# A nanobody against an LprI-like domain

The target is the lysozyme inhibitor LprI-like N-terminal domain-containing protein from Burkholderiales.

Target sequence: MKSWIIAAACCTVATAWAGPTCEGLRTEFDTMACLHRIYQEAEQGLGTRYQELVSLLDADGRKRLRGGQLAWLKSRNTSCSQRKGTSTLIDPRCMAEVTTARTQWLQERIGECRGAAGCLNDRL

Starting nanobody, numbered sequentially like the target: QVQLVESGGGLVQAGGSLKVSCAASGRDFEYYSMAWFRQAPGKEREFVSGITSGGRTKYADSVKGRFTISRDNTKNTVSLQMDSLKPEDTAVYYCAAALNLPLGGVSAEFFDYWGQGTQVTVSS

Folding the sequences together gives this model.
Amino acid sequence: MKSWIIAAACCTVATAWAGPTCEGLRTEFDTMACLHRIYQEAEQGLGTRYQELVSLLDADGRKRLRGGQLAWLKSRNTSCSQRKGTSTLIDPRCMAEVTTARTQWLQERIGECRGAAGCLNDRL
Amino acid sequence: QVQLVESGGGLVQAGGSLKVSCAASGRDFEYYSMAWFRQAPGKEREFVSGITSGGRTKYADSVKGRFTISRDNTKNTVSLQMDSLKPEDTAVYYCAAALNLPLGGVSAEFFDYWGQGTQVTVSS
Repeated sequence: MKSWIIAAACCTVATAWAGPTCEGLRTEFDTMACLHRIYQEAEQGLGTRYQELVSLLDADGRKRLRGGQLAWLKSRNTSCSQRKGTSTLIDPRCMAEVTTARTQWLQERIGECRGAAGCLNDRL
Repeated sequence: QVQLVESGGGLVQAGGSLKVSCAASGRDFEYYSMAWFRQAPGKEREFVSGITSGGRTKYADSVKGRFTISRDNTKNTVSLQMDSLKPEDTAVYYCAAALNLPLGGVSAEFFDYWGQGTQVTVSS
């Protein structure tokens, strides 16, 4: 194996932070910027997996997925918001973590659809 | 349920500008990604531009730099400003809505709600 495999293993050690690890940064600004970037990446992955699952589902499955996704979006935004005076603040750590978890949930449903059992609409 | 109504289409000379708008009725507009598609006679409907619920934008290569998508969640509208128009931009423009704007190519089958379309004609 070339040194690329070792570097990939070192990168996978860093990517083993698959959870958004923005710890050890010097400032709160750097931490917030890191979390915002991780959240942005999570949103892109969410969209990709959502479309992929839609393409595998029948009409009933698409309807169920859409209803669940809308409910999930509302729940995420509510759970990751905090009132501060008259303002509402979004917690980017919460947003990133919850969005990543939903993307993993979508990936699991995709795996089921492509497996021997096929799509299980009741799990949507 | 989301209902979409386009407006602002018309006849314009090449090199001119036009703005098309899409009014959404119903609840939860803020959670939807919005897109513009267009269909010229004898051609398949093609993606033009999209905007996520969070405000991220995407453009087809053929319109990048000439078109600008925007949304106003207080008025439940999405707009497409079209500058430097060319005869090949002649088409019926459709507004569409879905949860989550996917990465990569955007397929019309992914969108759950559609407007009736508005005609844009660019004369030479």

All structures and binding outcomes here were computed, and none was measured in an assay.

## CDR3 and the target's helices

Consider Phe110→Met/Asp112→Thr in the nanobody's CDR3 loop, where Phe110 lay against target Gln51 and Asp112 formed a salt bridge with target Arg66. Predicted binding fell sharply from that of the starting sequence, the initial working design. No reliable complex emerged. Losing the charge pair was a plausible cause, though either swap could have been responsible.

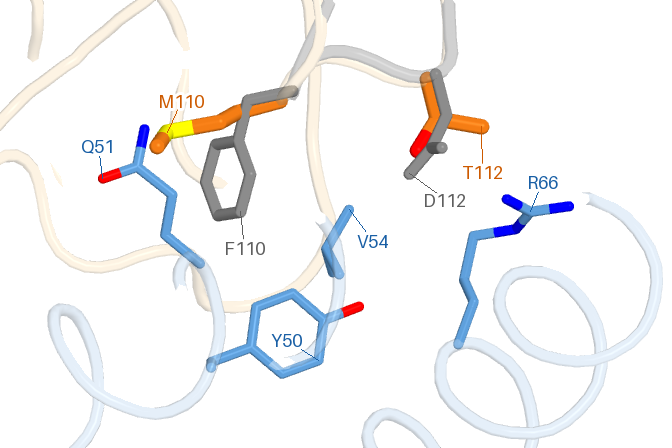
Phe110→Met/Asp112→Thr overlaid on the earlier pose near target Gln51 and Arg66, with old side chains gray, new ones orange and target residues blue. Each close-up shows one of several predicted models, with close polar atoms joined by dashes; the text counts only contacts that most of the models share.

Leu99→Phe/Pro102→Glu changed a CDR3 leucine nestled among target Tyr50, Arg66, Gln69 and Leu70, and a proline touching target Gln51. In the model, this appeared to impair binding severely. The nanobody could not be placed with confidence, perhaps because a rigid ring overfilled the leucine's site.

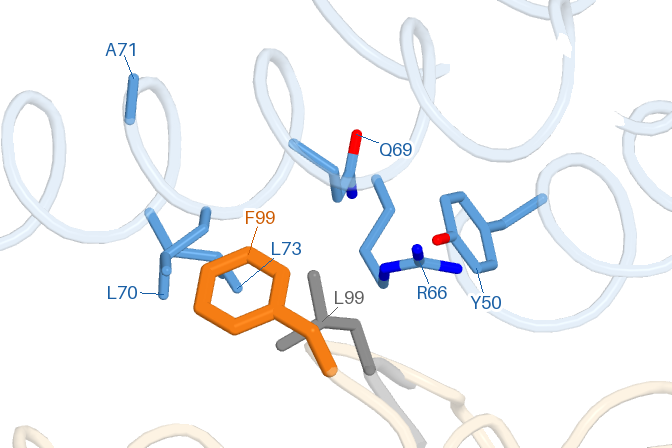
Leu99→Phe overlaid on the earlier pose among target Tyr50, Arg66, Gln69 and Leu70.

Leu103→Ile/Asp112→Trp replaced a CDR3 contact with target Gln44 and the acid paired with target Arg66. It yielded a binder expected to grip far less firmly than the working design. Its position was uncertain, and suspicion again fell on the lost charge.

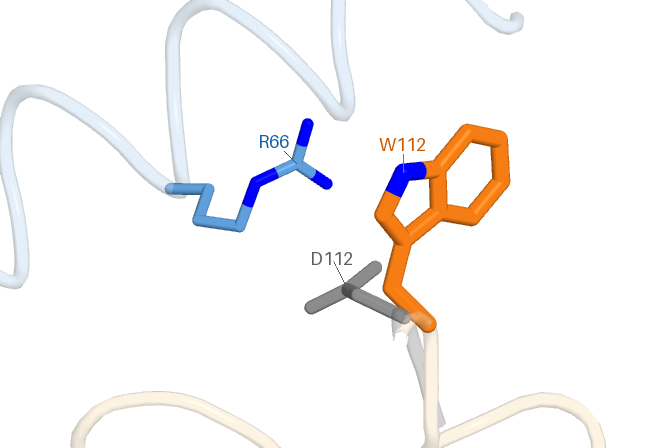
Asp112→Trp overlaid on the earlier pose beside target Arg66.

Pro102→Asn/Ser107→Arg altered the proline against target Gln51 and a CDR3 serine with no lasting target contact. Predicted affinity rose, and this became the working design. Asn102 touched target Gly47 and Thr48, hydrogen-bonded to Thr48 and made a backbone hydrogen bond with target Gln51. Arg107 stayed unengaged. Asparagine's polar amide and freer backbone probably helped, although the swaps were not tested separately.

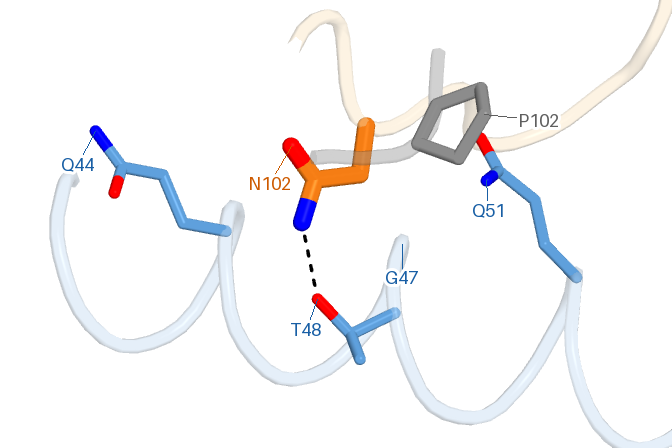
Pro102→Asn beside target Gly47, Thr48 and Gln51.

## The flanking loops and the center

Arg56→Ser/Asn100→Leu replaced a CDR2 arginine that grazed target Gln40 and Gln44, and a CDR3 asparagine that hydrogen-bonded to target Gln69 beside Leu46, Tyr50 and Leu73. The computed binding call was a loss. Ser56 made no persistent contact, and Leu100 remained against the target without the hydrogen bond. Either shorter reach or lost polarity could have explained it.

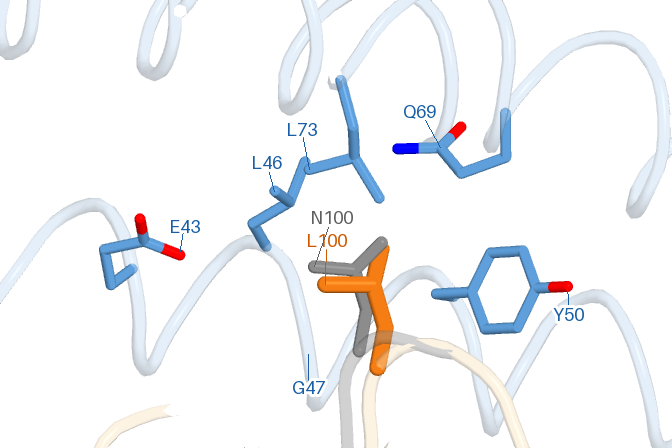
Asn100→Leu among target Leu46, Tyr50, Gln69 and Leu73.

Consider next Tyr31→Gln/Tyr113→Leu. In CDR1, Tyr31 covered target Leu70, Leu73 and Lys74, while in CDR3, Tyr113 leaned on target Arg66 and hydrogen-bonded to it. The pair tended to worsen predicted binding. Gln31 reached only Leu70, and Leu113 touched Arg66 without bonding. Nanobody Gln1 gained a hydrogen bond to Arg66, but apparently could not compensate for the tyrosines.

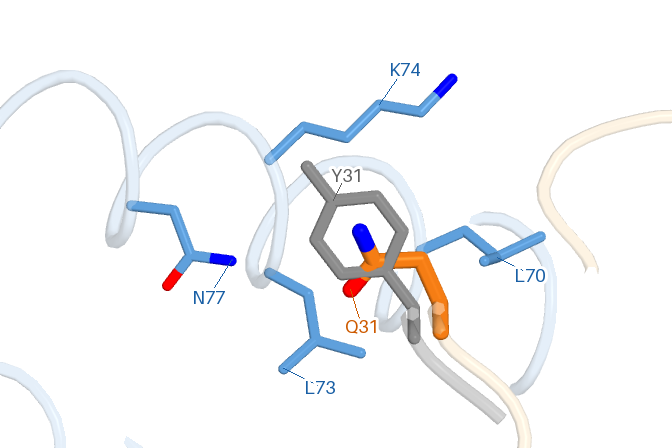
Tyr31→Gln near target Leu70, Leu73 and Lys74.

Leu99→Phe/Asn102→Ala changed the leucine among target Tyr50, Arg66, Gln69 and Leu70, and the asparagine bonded to target Thr48 and Gln51. This appeared to weaken modelled binding drastically. No dependable arrangement was found. Phe99 had now failed with different partners, suggesting a size limit, though alanine also removed a bonding amide.

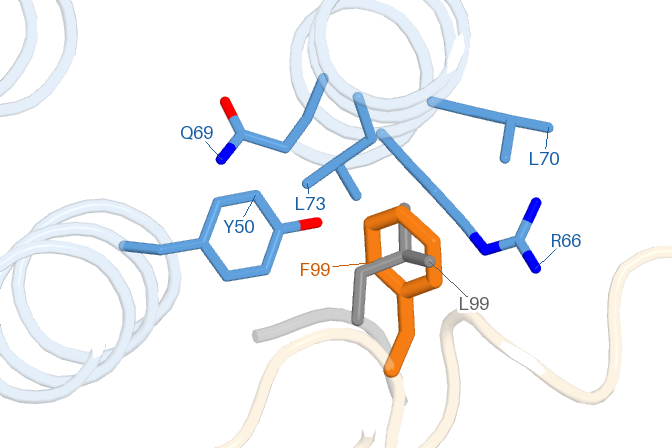
Leu99→Phe among target Tyr50, Arg66, Gln69, Leu70 and Leu73.

Gly54→Ser/Gly105→Thr added side chains to a CDR2 glycine without stable target contact and a CDR3 glycine that brushed target Gln51. It yielded a binder predicted to grip more firmly, which became the working design. Thr105 hydrogen-bonded to Gln51, Ser54 stayed unengaged, and nanobody Asn102 traded contact with target Gly47 for Gln44. The new bond may have helped, as may stiffer loops after the glycines were replaced.

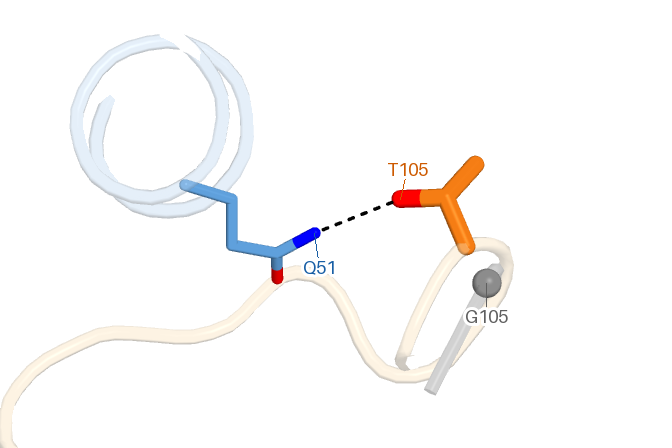
Gly105→Thr beside target Gln51.

## Around target Gln51, Arg66 and Gln69

Ala108→Glu/Phe110→Leu changed a CDR3 alanine with no regular target contact and the ring against target Gln51. Predicted affinity went down. Glu108 found no partner, while Leu110 touched target Gln51 and Val54. Neighboring contacts shifted both ways and offered no clear explanation, though a flat ring may have suited the glutamine's amide better.

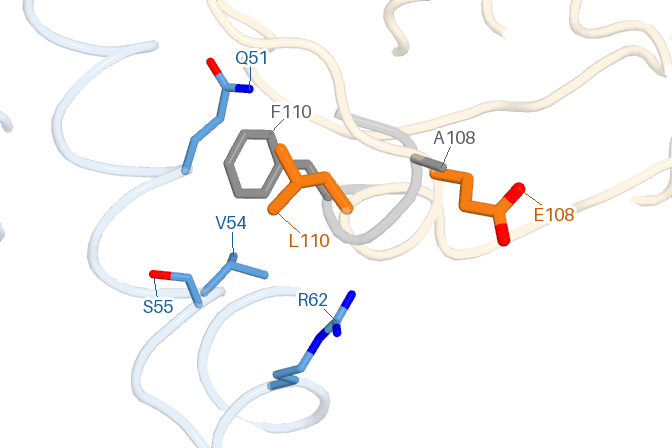
Ala108→Glu/Phe110→Leu near target Gln51, Val54 and Arg62.

Phe111→Tyr/Asp112→Ser altered a CDR3 ring that skimmed target Arg62 and the aspartate, which by now formed salt bridges with both target Arg62 and Arg66. The computed call was a large loss. The complex could not be modelled reliably, consistent with neutral serine being a poor substitute for an acid between arginines.

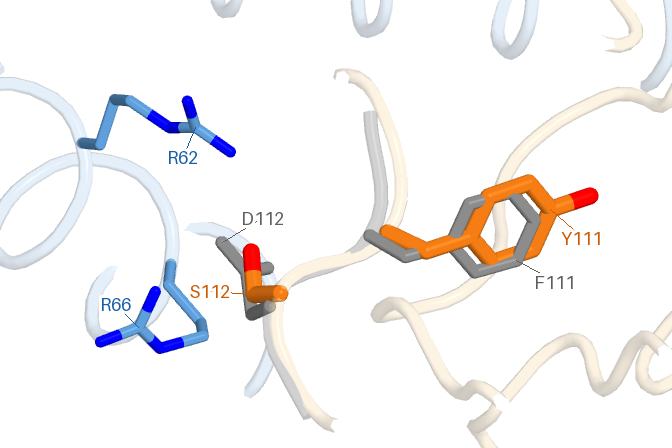
Phe111→Tyr/Asp112→Ser overlaid on the earlier pose near target Arg62 and Arg66.

Consider Asn100→Thr/Thr105→Lys, at CDR3 residues hydrogen-bonded to target Gln69 and Gln51, respectively. It left predicted binding about the same, and the working design was retained. Thr100 kept the Gln69 bond and still touched target Leu46 and Tyr50, while Lys105 made a backbone hydrogen bond with Gln51. Preserving these polar links seemed to matter more than the exact residues.

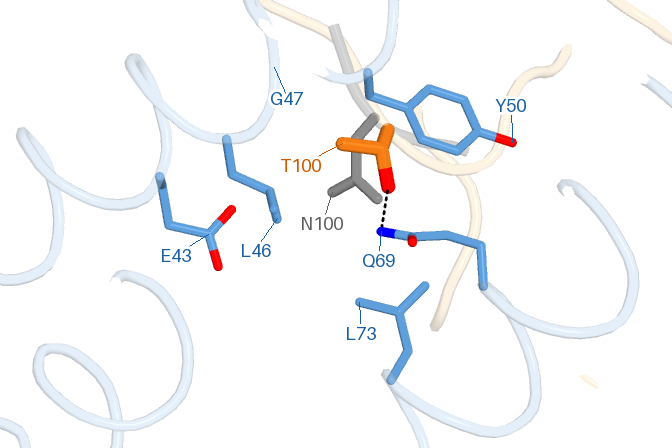
Asn100→Thr among target Leu46, Tyr50 and Gln69.

Asn100→Glu/Phe110→His changed the partner of target Gln69 and the ring against target Gln51. It appeared to have little effect on modelled binding and was not adopted. Glu100 kept the Gln69 bond, His110 stayed against Gln51, and each made a backbone hydrogen bond with Gln51. A polar group at 100 and an aromatic ring at 110 were probably the features worth preserving.

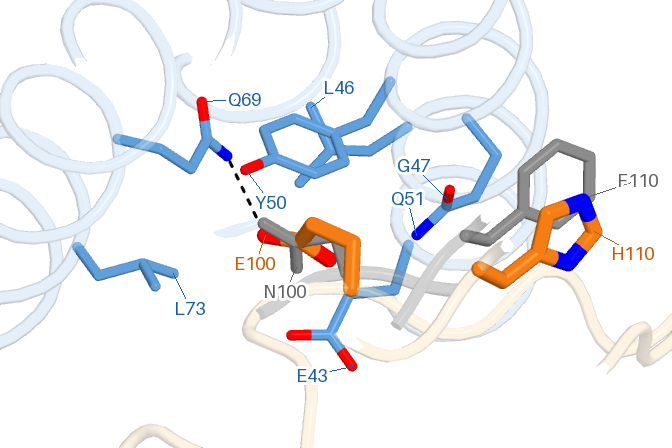
Asn100→Glu/Phe110→His near target Tyr50, Gln51 and Gln69.

## The edges of the interface

Arg56→Leu/Asp112→Leu replaced the CDR2 arginine, now hydrogen-bonded to target Gln44, and the acid bridging target Arg62 and Arg66. It yielded a binder expected to grip less firmly. Leu56 rested on target Gln40 and Gln44, and Leu112 on Arg66. The complex therefore held without the acid, but nonpolar contact seemed an inadequate replacement for the lost bonds.

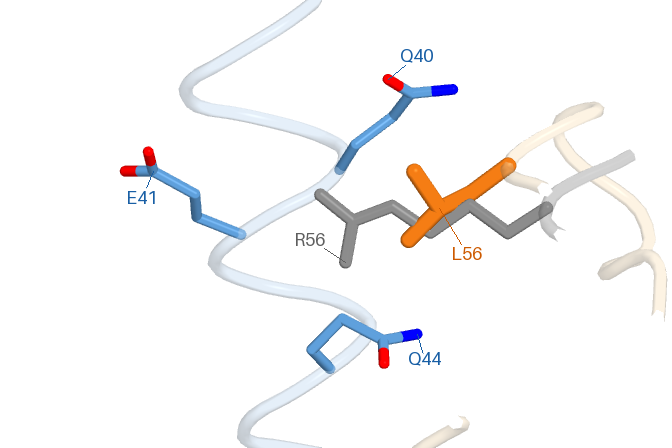
Arg56→Leu near target Gln40 and Gln44.

Asp28→Pro/Phe110→Val changed a CDR1 acid that touched target Leu70 and formed a salt bridge with target Lys74, along with the ring against target Gln51. Predicted affinity dropped steeply. No trustworthy placement resulted. The missing charge, proline's backbone constraint or the missing ring could each have contributed.

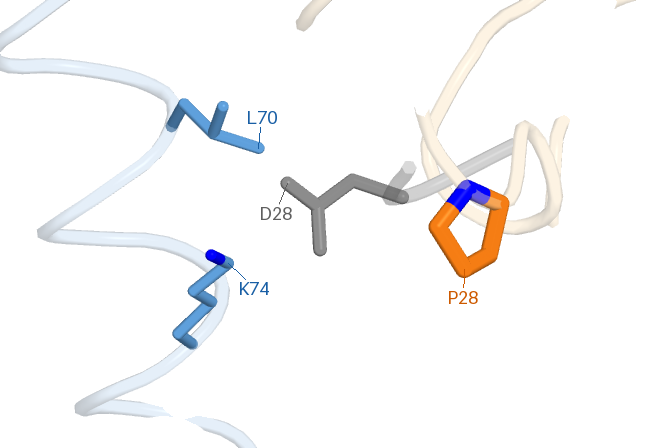
Asp28→Pro overlaid on the earlier pose near target Leu70 and Lys74.

Leu101→Tyr/Glu109→Gly altered a CDR3 leucine against target Gln51 and a glutamate in faint contact with target Arg62. The computed call was a loss. Both new residues kept those contacts, but nanobody Asn102 lost its backbone bond with Gln51 and gained a hydrogen bond to the backbone of target Gln44. The loop may have settled less favorably.

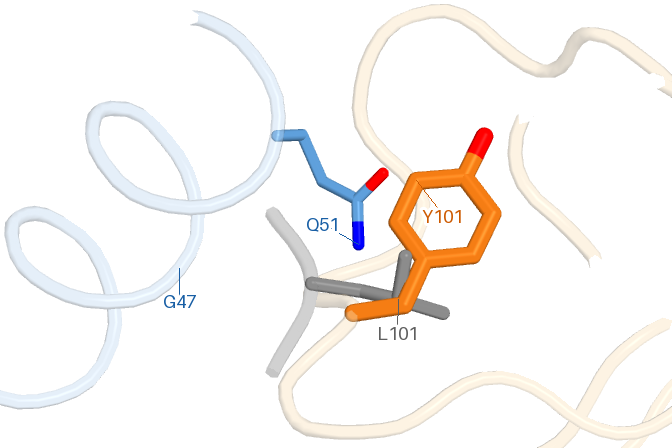
Leu101→Tyr near target Gly47 and Gln51.

Consider Arg56→Ser/Leu103→Tyr, at the arginine bonded to target Gln44 and a CDR3 leucine that no longer held a target contact. This tended to worsen predicted binding. Ser56 only brushed target Gln40, and Tyr103 found no stable partner. Every design lacking Arg56 had fared worse, suggesting that its long polar side chain was useful, though it was never swapped alone.

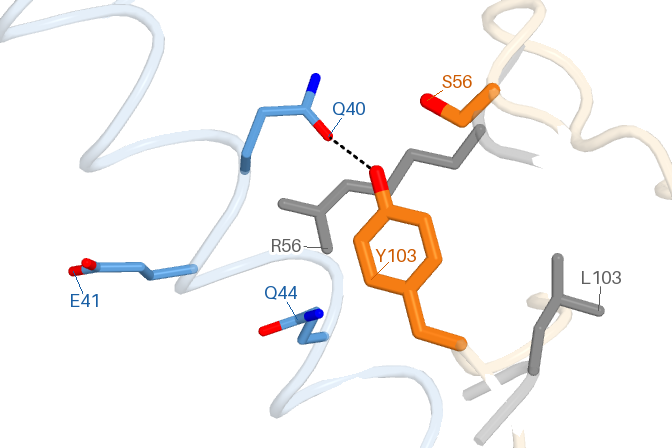
Arg56→Ser/Leu103→Tyr near target Gln40 and Gln44.

## What the target wants

The best design carried Gly54→Ser/Pro102→Asn/Gly105→Thr/Ser107→Arg. It was predicted to bind far better than the starting nanobody, with a confidently modelled interface.

Final sequence: QVQLVESGGGLVQAGGSLKVSCAASGRDFEYYSMAWFRQAPGKEREFVSGITSSGRTKYADSVKGRFTISRDNTKNTVSLQMDSLKPEDTAVYYCAAALNLNLGTVRAEFFDYWGQGTQVTVSS

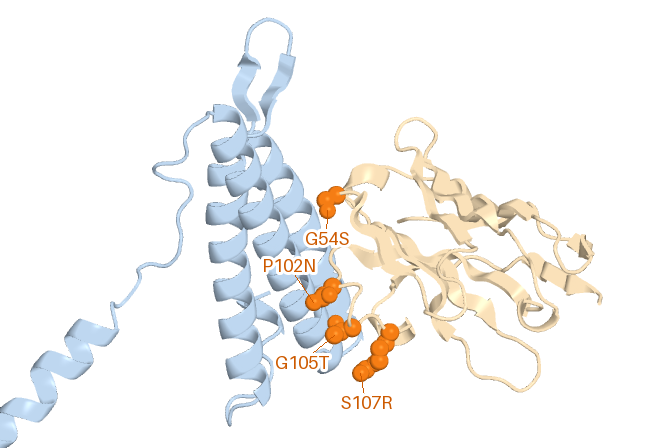
The final complex, with the target pale blue, the nanobody pale orange and side chains that differ from the start as orange spheres.

Because swaps came in pairs, preferences at single positions remained inferences. At the center, the predictions favored nanobody Leu99 against target Tyr50, Leu70 and Leu73, with a polar residue at 100 bonding to target Gln69. Asparagine, threonine and glutamate all served there. Around target Thr48 and Gln51, they favored hydrogen-bonding partners such as nanobody Asn102 and Thr105, alongside Leu101 and an aromatic ring at 110.

At the edges, they favored nanobody acids facing target bases: Asp112 with Arg62 and Arg66, and Asp28 with Lys74. They also favored nanobody Tyr31 over target Leu70 and Leu73, Tyr113 against target Arg66, and Arg56 reaching target Gln44. They argued against putting phenylalanine at nanobody position 99, removing the ring at 110, neutralizing either aspartate, or trading hydrogen bonds for nonpolar contact.